Researcher: The target is an Fe2+/Zn2+ uptake regulation protein from Acidovorax, and the site spans helices and loops in its N-terminal portion.

Target sequence: MSDCPTLLQRLRDAGLRPTTARIGILQVIQAAGACGVAADDVFRQMLLRGTRVSVSTVYRAIHQLEFLGVLLQGRSDHSLRTTYRLGPVAQQPVEVRMACRGCARSVALPGAQLRSEVERRAAEQGMQPAMGELVFQVDCLAPQTCRAGASVGRLAS

Starting minibinder, 87 residues: NMVMNVVKALAEVPASELEEDLGGIVEDILENQGLTSKAAIKRLLDRFDQAAYEYGKNRDPKKMEEIFDAVMKVGRRKYGIDLPPPQ

Predicted complex (target, then binder):
């Protein structure tokens, strides 16, 4: 397994062209490591490093990067402010699971955007999802299919 | 030093991707700073060459040369500016 992708590769994998704002943001956040960085601190650090961009450009870029999963929201241990850190290595697609309440059926779907929104909303409440896959309880639309898995908690049958 | 920060990021990029990435970054800088004249664009490209030298000469001379090549190609292909090729 290769080491972490470079900052420019992270942008490329997200479908983004490199800009000085995006590079500067990622460099500041990478330097802070697992602690993360609040958005206003990102802006301040970019100015100290000589990257002159507007506050609105930085905030829009942070939100876009978070929306695409390049950045993840977190919370500072000291201030309870929203912080941003580098997202996971792109080798593993981010998935969510839809699990039927009435049978053993479940499916995993691409869900990086949805996971990011859940993480953002939970952080607003001082919470975060568990590290595993997000699981949404759903109902099957086709009752014939649903009844095939009558034993709840059993492997798909 | 914005240009140096960009060079540090480019140092991690494979040679085959350097021209495209640098081209996008140069375009972004030109737009943000309102630079339109060939003279201003050439000065920006020269700053990239100088930063690549400063960063790479004692770390990775091969990557330094790859960045020189990318700067030359961006200048020539996107802006019609001839820079001396690296030797």
């Amino acid at each position: 397994m290769s080491d972490c992708p470079t900052l420019l590769q992270r942008l490329r994998d997200a479908g983004l062209r490199p800009t000085t704002a995006r590079i500067g943001i990622l460099q500041v956040i990478q330097a802070a490591g697992a602690c993360g960085v609040a958005a206003d601190d990102v802006f301040r650090q970019m100015l100290l490093r000589g990257t002159r961009v507007s506050v609105s450009t930085v905030y829009r870029a942070i939100h876009q990067l978070e929306f695409l999963g390049v950045l993840l929201q977190g919370r500072s241990d000291h201030s309870l402010r929203t912080t941003y850190r580098l997202g996971p290595v792109a080798q593993q697609p981010v998935e969510v699971r839809m699990a039927c309440r009435g049978c053993a059926r479940s499916v995993a779907l691409p869900g990086a955007q949805l996971r990011s929104e859940v993480e953002r909303r939970a952080a607003e409440q001082g919470m975060q999802p568990a590290m595993g896959e997000l699981v949404f309880q759903v109902d099957c639309l086709a009752p014939q299919t649903c009844r095939a898995g009558a034993s709840v908690g059993r492997l798909a049958s | 030093n914005m240009v140096m920060n960009v060079v540090k990021a480019l140092a991690e990029v494979p040679a085959s991707e350097l021209e495209e990435d640098l081209g996008g970054i140069v375009e972004d800088i030109l737009e943000n700073q309102g630079l339109t004249s060939k003279a201003a664009i050439k000065r920006l490209l020269d700053r990239f060459d100088q930063a690549a030298y400063e960063y790479g000469k004692n770390r990775d001379p091969k990557k330094m040369e790859e960045i020189f090549d990318a700067v030359m190609k961006v200048g020539r292909r996107k802006y019609g500016i001839d820079l001396p090729p690296p030797q």

Modeller: Every structure and binding effect here is computed, not measured.

Researcher: The first trial pairs E12R with I25F. Binder E12 rests against target T6, and I25 against target P18 and I23. Do these swaps damage the interface?

Modeller: Yes, predicted binding suffers badly, and no reliable pose emerges. Phenylalanine may crowd the space isoleucine fills, though the charge reversal could also be responsible.

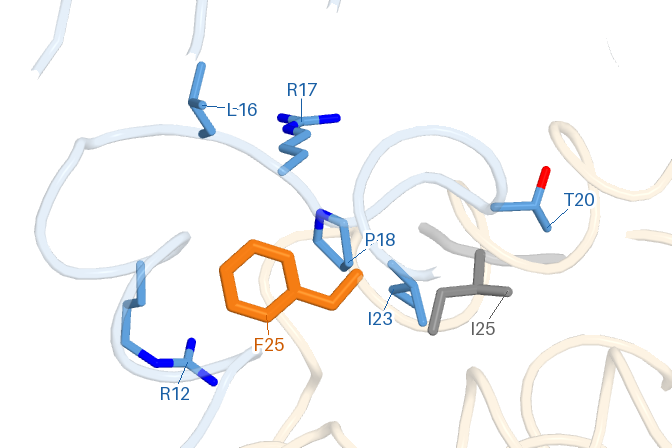
I25F overlaid on the earlier pose near target P18 and I23, with the old side chain gray, the new one orange and target residues blue. These views use one predicted model apiece and draw its polar contacts as dashes; the discussion ignores those that don't recur across predictions.

Researcher: In binder helix 2, D21 forms a salt bridge with target R12, and G24 grazes target P18. Give me a call on D21Y with G24Y: keep, cut, or indifferent?

Modeller: Keep; predicted binding improves greatly, making this the baseline. Y21 lies against target L8, Y24 against target R17 and P18, and binder V13 gains contact with target T6. The rings probably bury enough surface to outweigh the lost salt bridge, though neither can be credited alone.

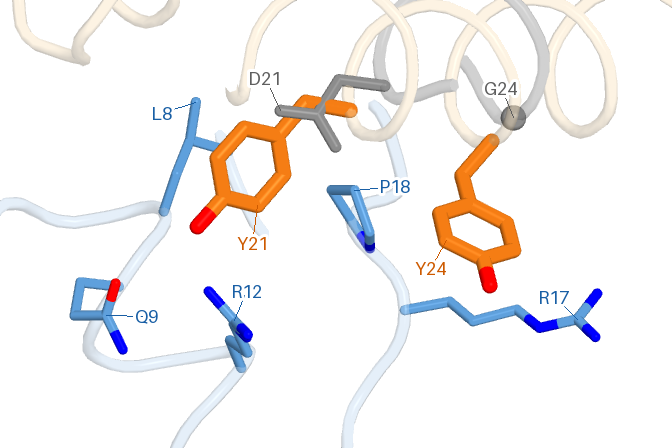
D21Y and G24Y beside target L8, R12, R17 and P18.

Researcher: In binder helix 1, V6 skims target T20 and I23, while A9 sits against target L8. V6I with A9S: gain, loss, or wash?

Modeller: A predicted loss. I6 only brushes T20, while S9 retains L8 and hydrogen-bonds to target Q27. Binder M2 and E20 gain contacts with target T51 and R12, but binder N5 and V13 lose theirs with target T51 and T6. Burying a polar hydroxyl may cost more than its bond repays, though I6 could contribute.

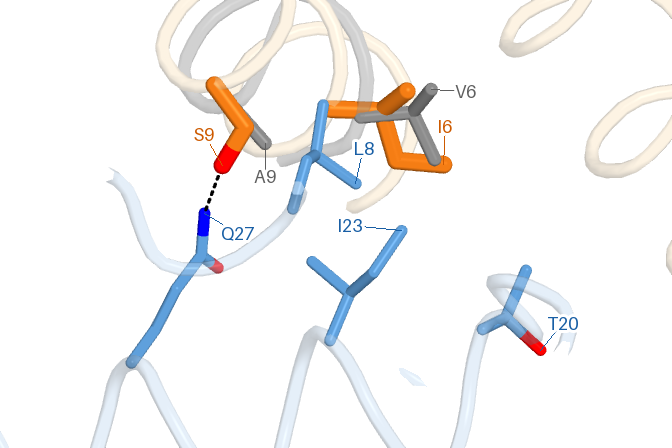
V6I and A9S near target L8, T20, I23 and Q27.

Researcher: Binder Y21 meets target L8, and I29, further along helix 2, meets target T20. Does binding get worse or better with Y21K and I29N?

Modeller: Much worse, the prediction says, with no dependable pose to inspect. Replacing two hydrophobic contact residues with polar ones plausibly removes too much packing.

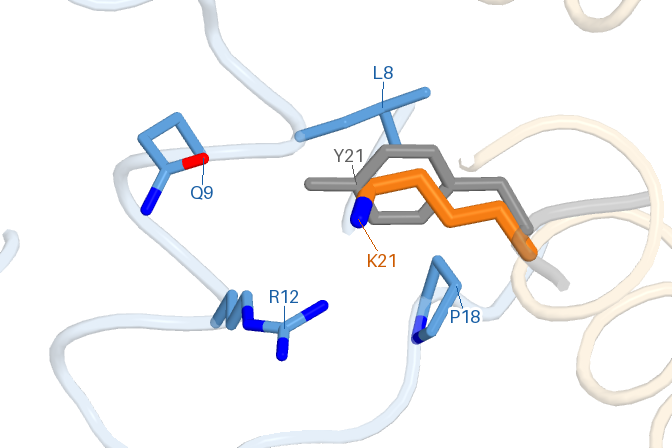
Y21K beside target L8, R12 and P18.

Researcher: V13, in the loop between those binder helices, touches target T6 and L8. What would you anticipate from V13A?

Modeller: A predicted improvement, so it joins the baseline. A13 scarcely reaches L8, but binder Y21 adds contact with target P18, and the salt bridge to target R12 passes from binder E17 to E20. A smaller loop residue may let helix 2 settle more favorably.

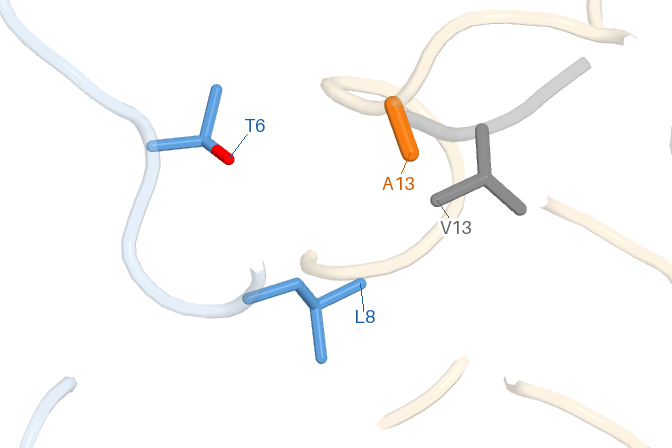
V13A next to target T6 and L8.

Researcher: In helix 2, binder E27 grazes target R17. Binder D28 contacts target T19 and hydrogen-bonds to the backbone and side chain of target T20. Do E27D and D28Y harm the interface?

Modeller: Yes, modelled binding falls sharply, leaving no trustworthy pose. Tyrosine probably cannot reproduce the compact carboxylate's hydrogen bonds, although shortening E27 may matter too.

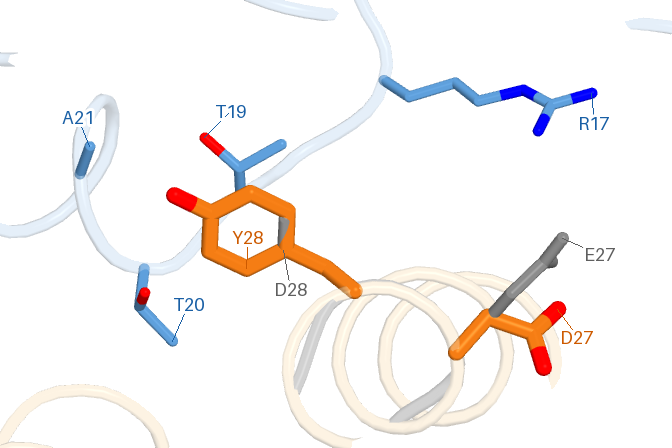
E27D and D28Y overlaid on the earlier pose near target R17, T19 and T20.

Researcher: Binder Y21 now covers target L8 and P18, and I29 still meets target T20. Would you keep or cut Y21R with I29K, or be indifferent?

Modeller: Cut; predicted binding is far worse, and the binder cannot be placed confidently. As with Y21K and I29N, lost hydrophobic packing is a likely cause. Nearby target arginines may also repel the added positive charges.

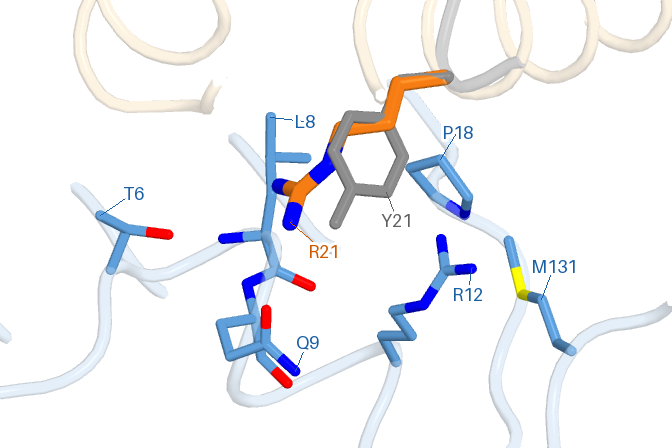
Y21R overlaid on the earlier pose near target L8, R12 and P18.

Researcher: Binder E12 touches target T6, and E20 in helix 2 pairs with target R12. Are E12M and E20H a gain, a loss, or a wash?

Modeller: A computed loss. M12 keeps the T6 contact, but H20 hardly reaches the arginine, which pairs with binder E17 again. Losing the E20 salt bridge may be the cost, but this trial doesn't separate the swaps.

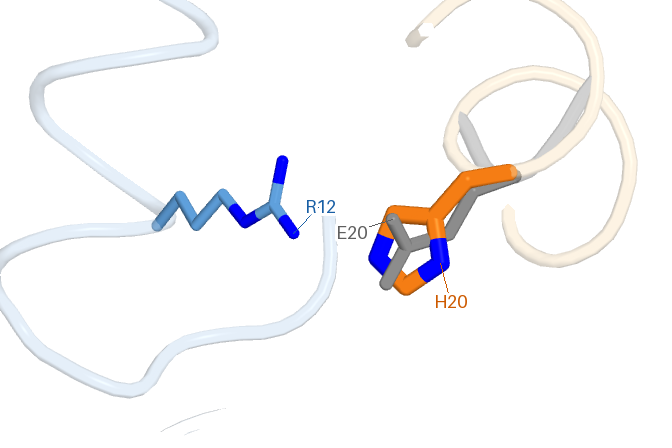
E20H beside target R12, with the old binder overlaid on the new pose.

Researcher: Is binding better or worse with Y21F alone, where the binder's tyrosine meets target L8 and P18?

Modeller: Worse, by prediction. F21 contacts target L8 and R12 but leaves P18, and binder E17 regains its salt bridge to that arginine. Only the hydroxyl is removed, so it may help position the ring, though no hydrogen bond from it is evident.

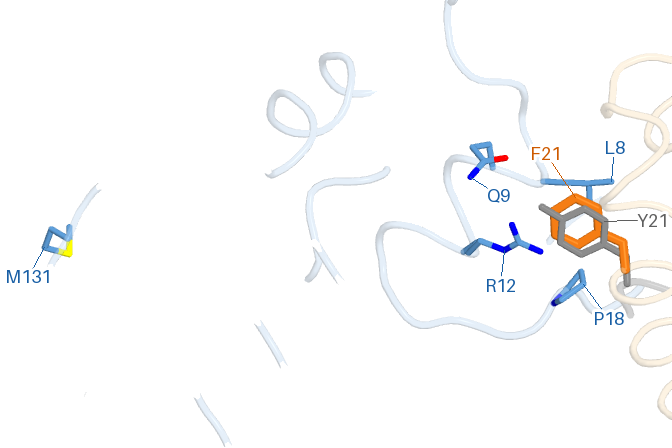
Y21F among target L8, R12 and P18.

Researcher: Binder V6 lightly touches target T20 and I23. What do you expect from V6E?

Modeller: A decline in predicted binding. E6 settles against T20, but binder M2 loses that contact, and binder N1 loses its backbone hydrogen bond to target R49. The longer, charged side chain seems to displace the binder's N-terminus.

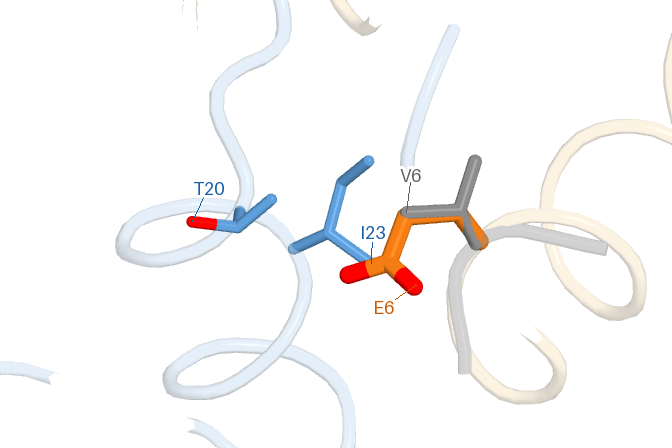
V6E near target T20 and I23.

Researcher: In helix 2, binder E17 just brushes target Q9, while L83, in a binder loop, has no persistent target contact. Does E17H with L83V hurt the interface?

Modeller: No, binding is predicted to benefit, and both swaps enter the baseline. H17 lies against target R12, so its ring may complement the salt bridge from binder E20. V83 makes no lasting contact either, but an indirect contribution remains possible.

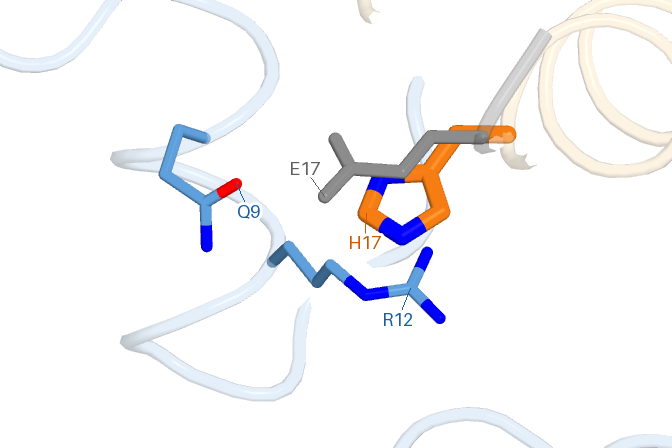
E17H beside target Q9 and R12.

Researcher: Binder S16 in helix 2 has no regular target partner, and E20 pairs with target R12. Your call on S16E with E20K?

Modeller: Cut; modelled binding worsens. Neither new residue holds a target contact, although binder H17 gains a hydrogen bond to R12. Both trials replacing E20 decline, which suggests its negative charge is useful.

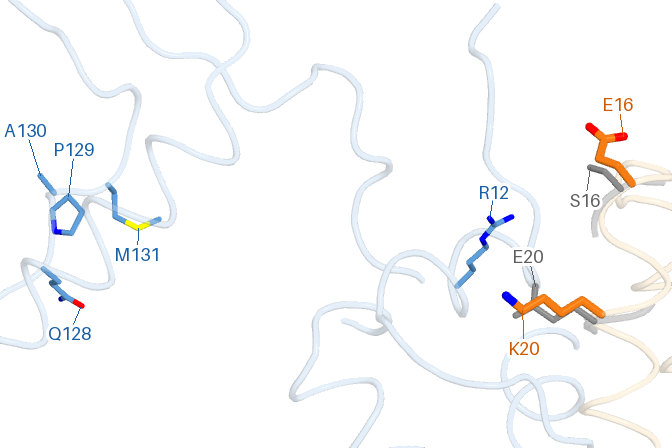
S16E and E20K with target R12 and Q128 through M131.

Researcher: How about S16H at that same free position, plus I25K, where the binder meets target P18 and I23: gain, loss, or wash?

Modeller: A large predicted loss, without a credible pose. Lysine would bury a charge against a nonpolar patch, which seems the likelier cause, though S16H isn't tested alone.

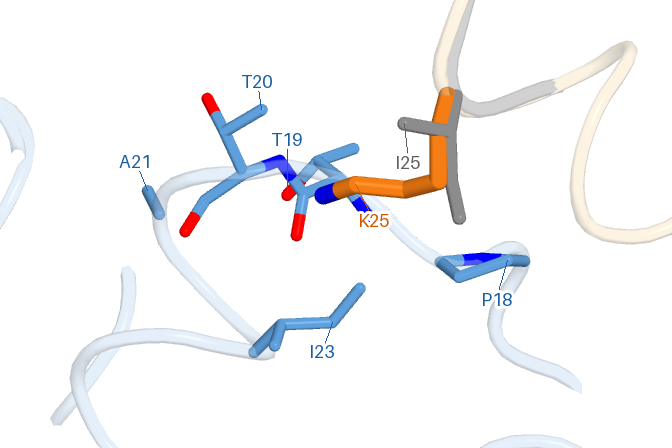
I25K overlaid on the earlier pose near target P18 and I23.

Researcher: Binder N1 bonds backbone to backbone with target R49, and Y24 rests on target R17 and P18. Do N1Q and Y24W make binding worse or better?

Modeller: Most likely neither, according to the prediction, so the baseline stays. Q1 and W24 preserve those contacts. A backbone bond needs no particular side chain, and either large ring appears to suit position 24.

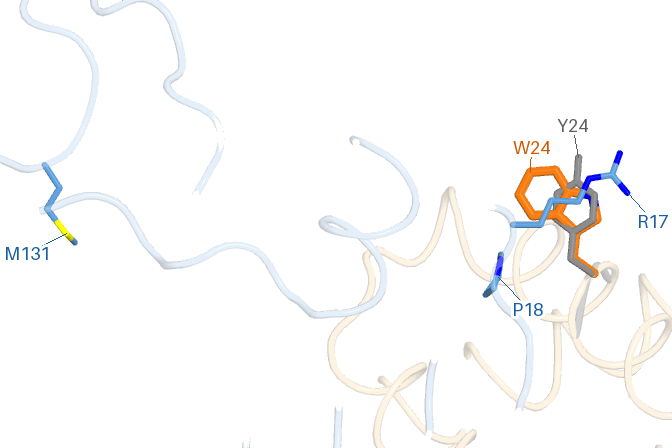
Y24W beside target R17 and P18.

Researcher: Binder N1 has that R49 bond, and N32 in helix 2 skims target T20. What would you anticipate from N1S with N32Q?

Modeller: Essentially no predicted change, and neither is carried forward. S1 loses the bond and only grazes target R49 and G50, while Q32 hydrogen-bonds to T20. These changes may cancel, or both may be minor.

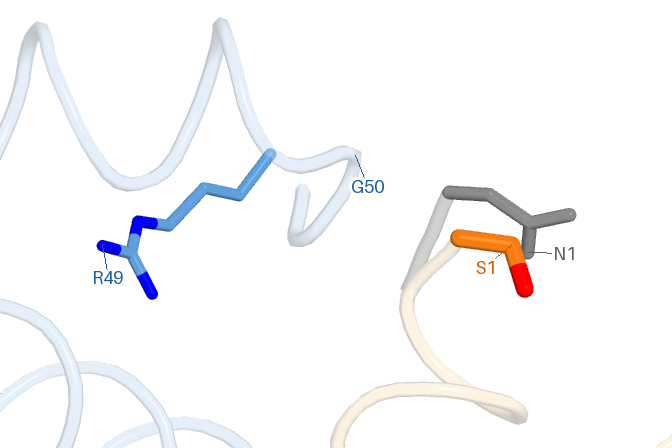
N1S near target R49 and G50.

Researcher: Does N1A with K8L damage the interface? Binder N1 bonds to target R49, and K8 in helix 1 brushes target Q27.

Modeller: No, binding is expected to hold, and the baseline is unchanged. Binder A1 and L8 only skim those respective partners. The backbone bond disappears without a replacement, suggesting it contributes little.

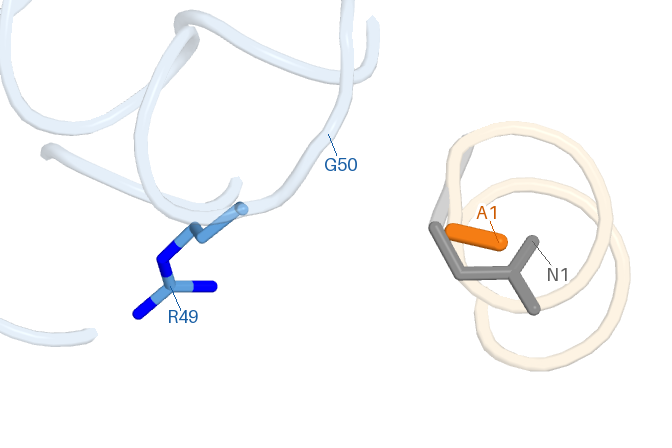
N1A near target R49 and G50.

Researcher: Which design ranks best overall?

Modeller: The one carrying V13A, E17H, D21Y, G24Y and L83V. Its predicted binding is far better than the start's, with a confidently modelled interface.

Final sequence: NMVMNVVKALAEAPASHLEEYLGYIVEDILENQGLTSKAAIKRLLDRFDQAAYEYGKNRDPKKMEEIFDAVMKVGRRKYGIDVPPPQ

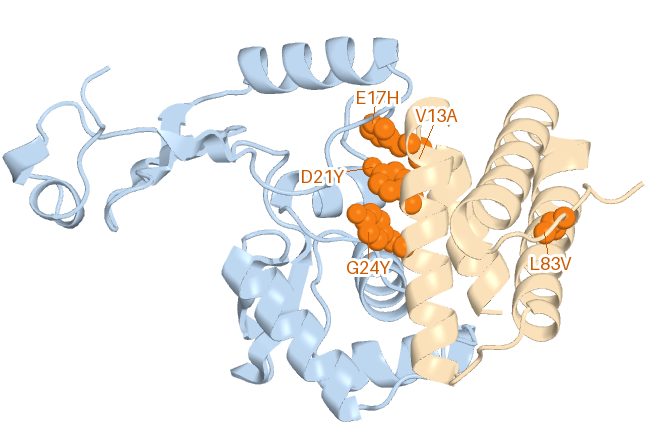
The final complex, with the target pale blue, the binder pale orange and side chains that differ from the start as orange spheres.

Researcher: What does this target want from a binder?

Modeller: The predictions favor an interface carried mainly by binder helix 2. They prefer tyrosine over phenylalanine at 21, against target L8, R12 and P18, and accept tyrosine or tryptophan at 24, over target R17 and P18. Isoleucines at 25 and 29 cover target P18, I23 and T20, while aspartate at 28 hydrogen-bonds to T20. Around this core, binder H17 and E20 engage target R12, and binder E27 forms a salt bridge with target R17.

Elsewhere in the binder, they favor small nonpolar residues at 6, 9 and 13, while position 1 is tolerant. They argue against positive charge at 20, 21, 25 or 29, glutamate at 6, asparagine at 29, and aromatic bulk at 25 or 28, though most of those warnings rest on paired swaps.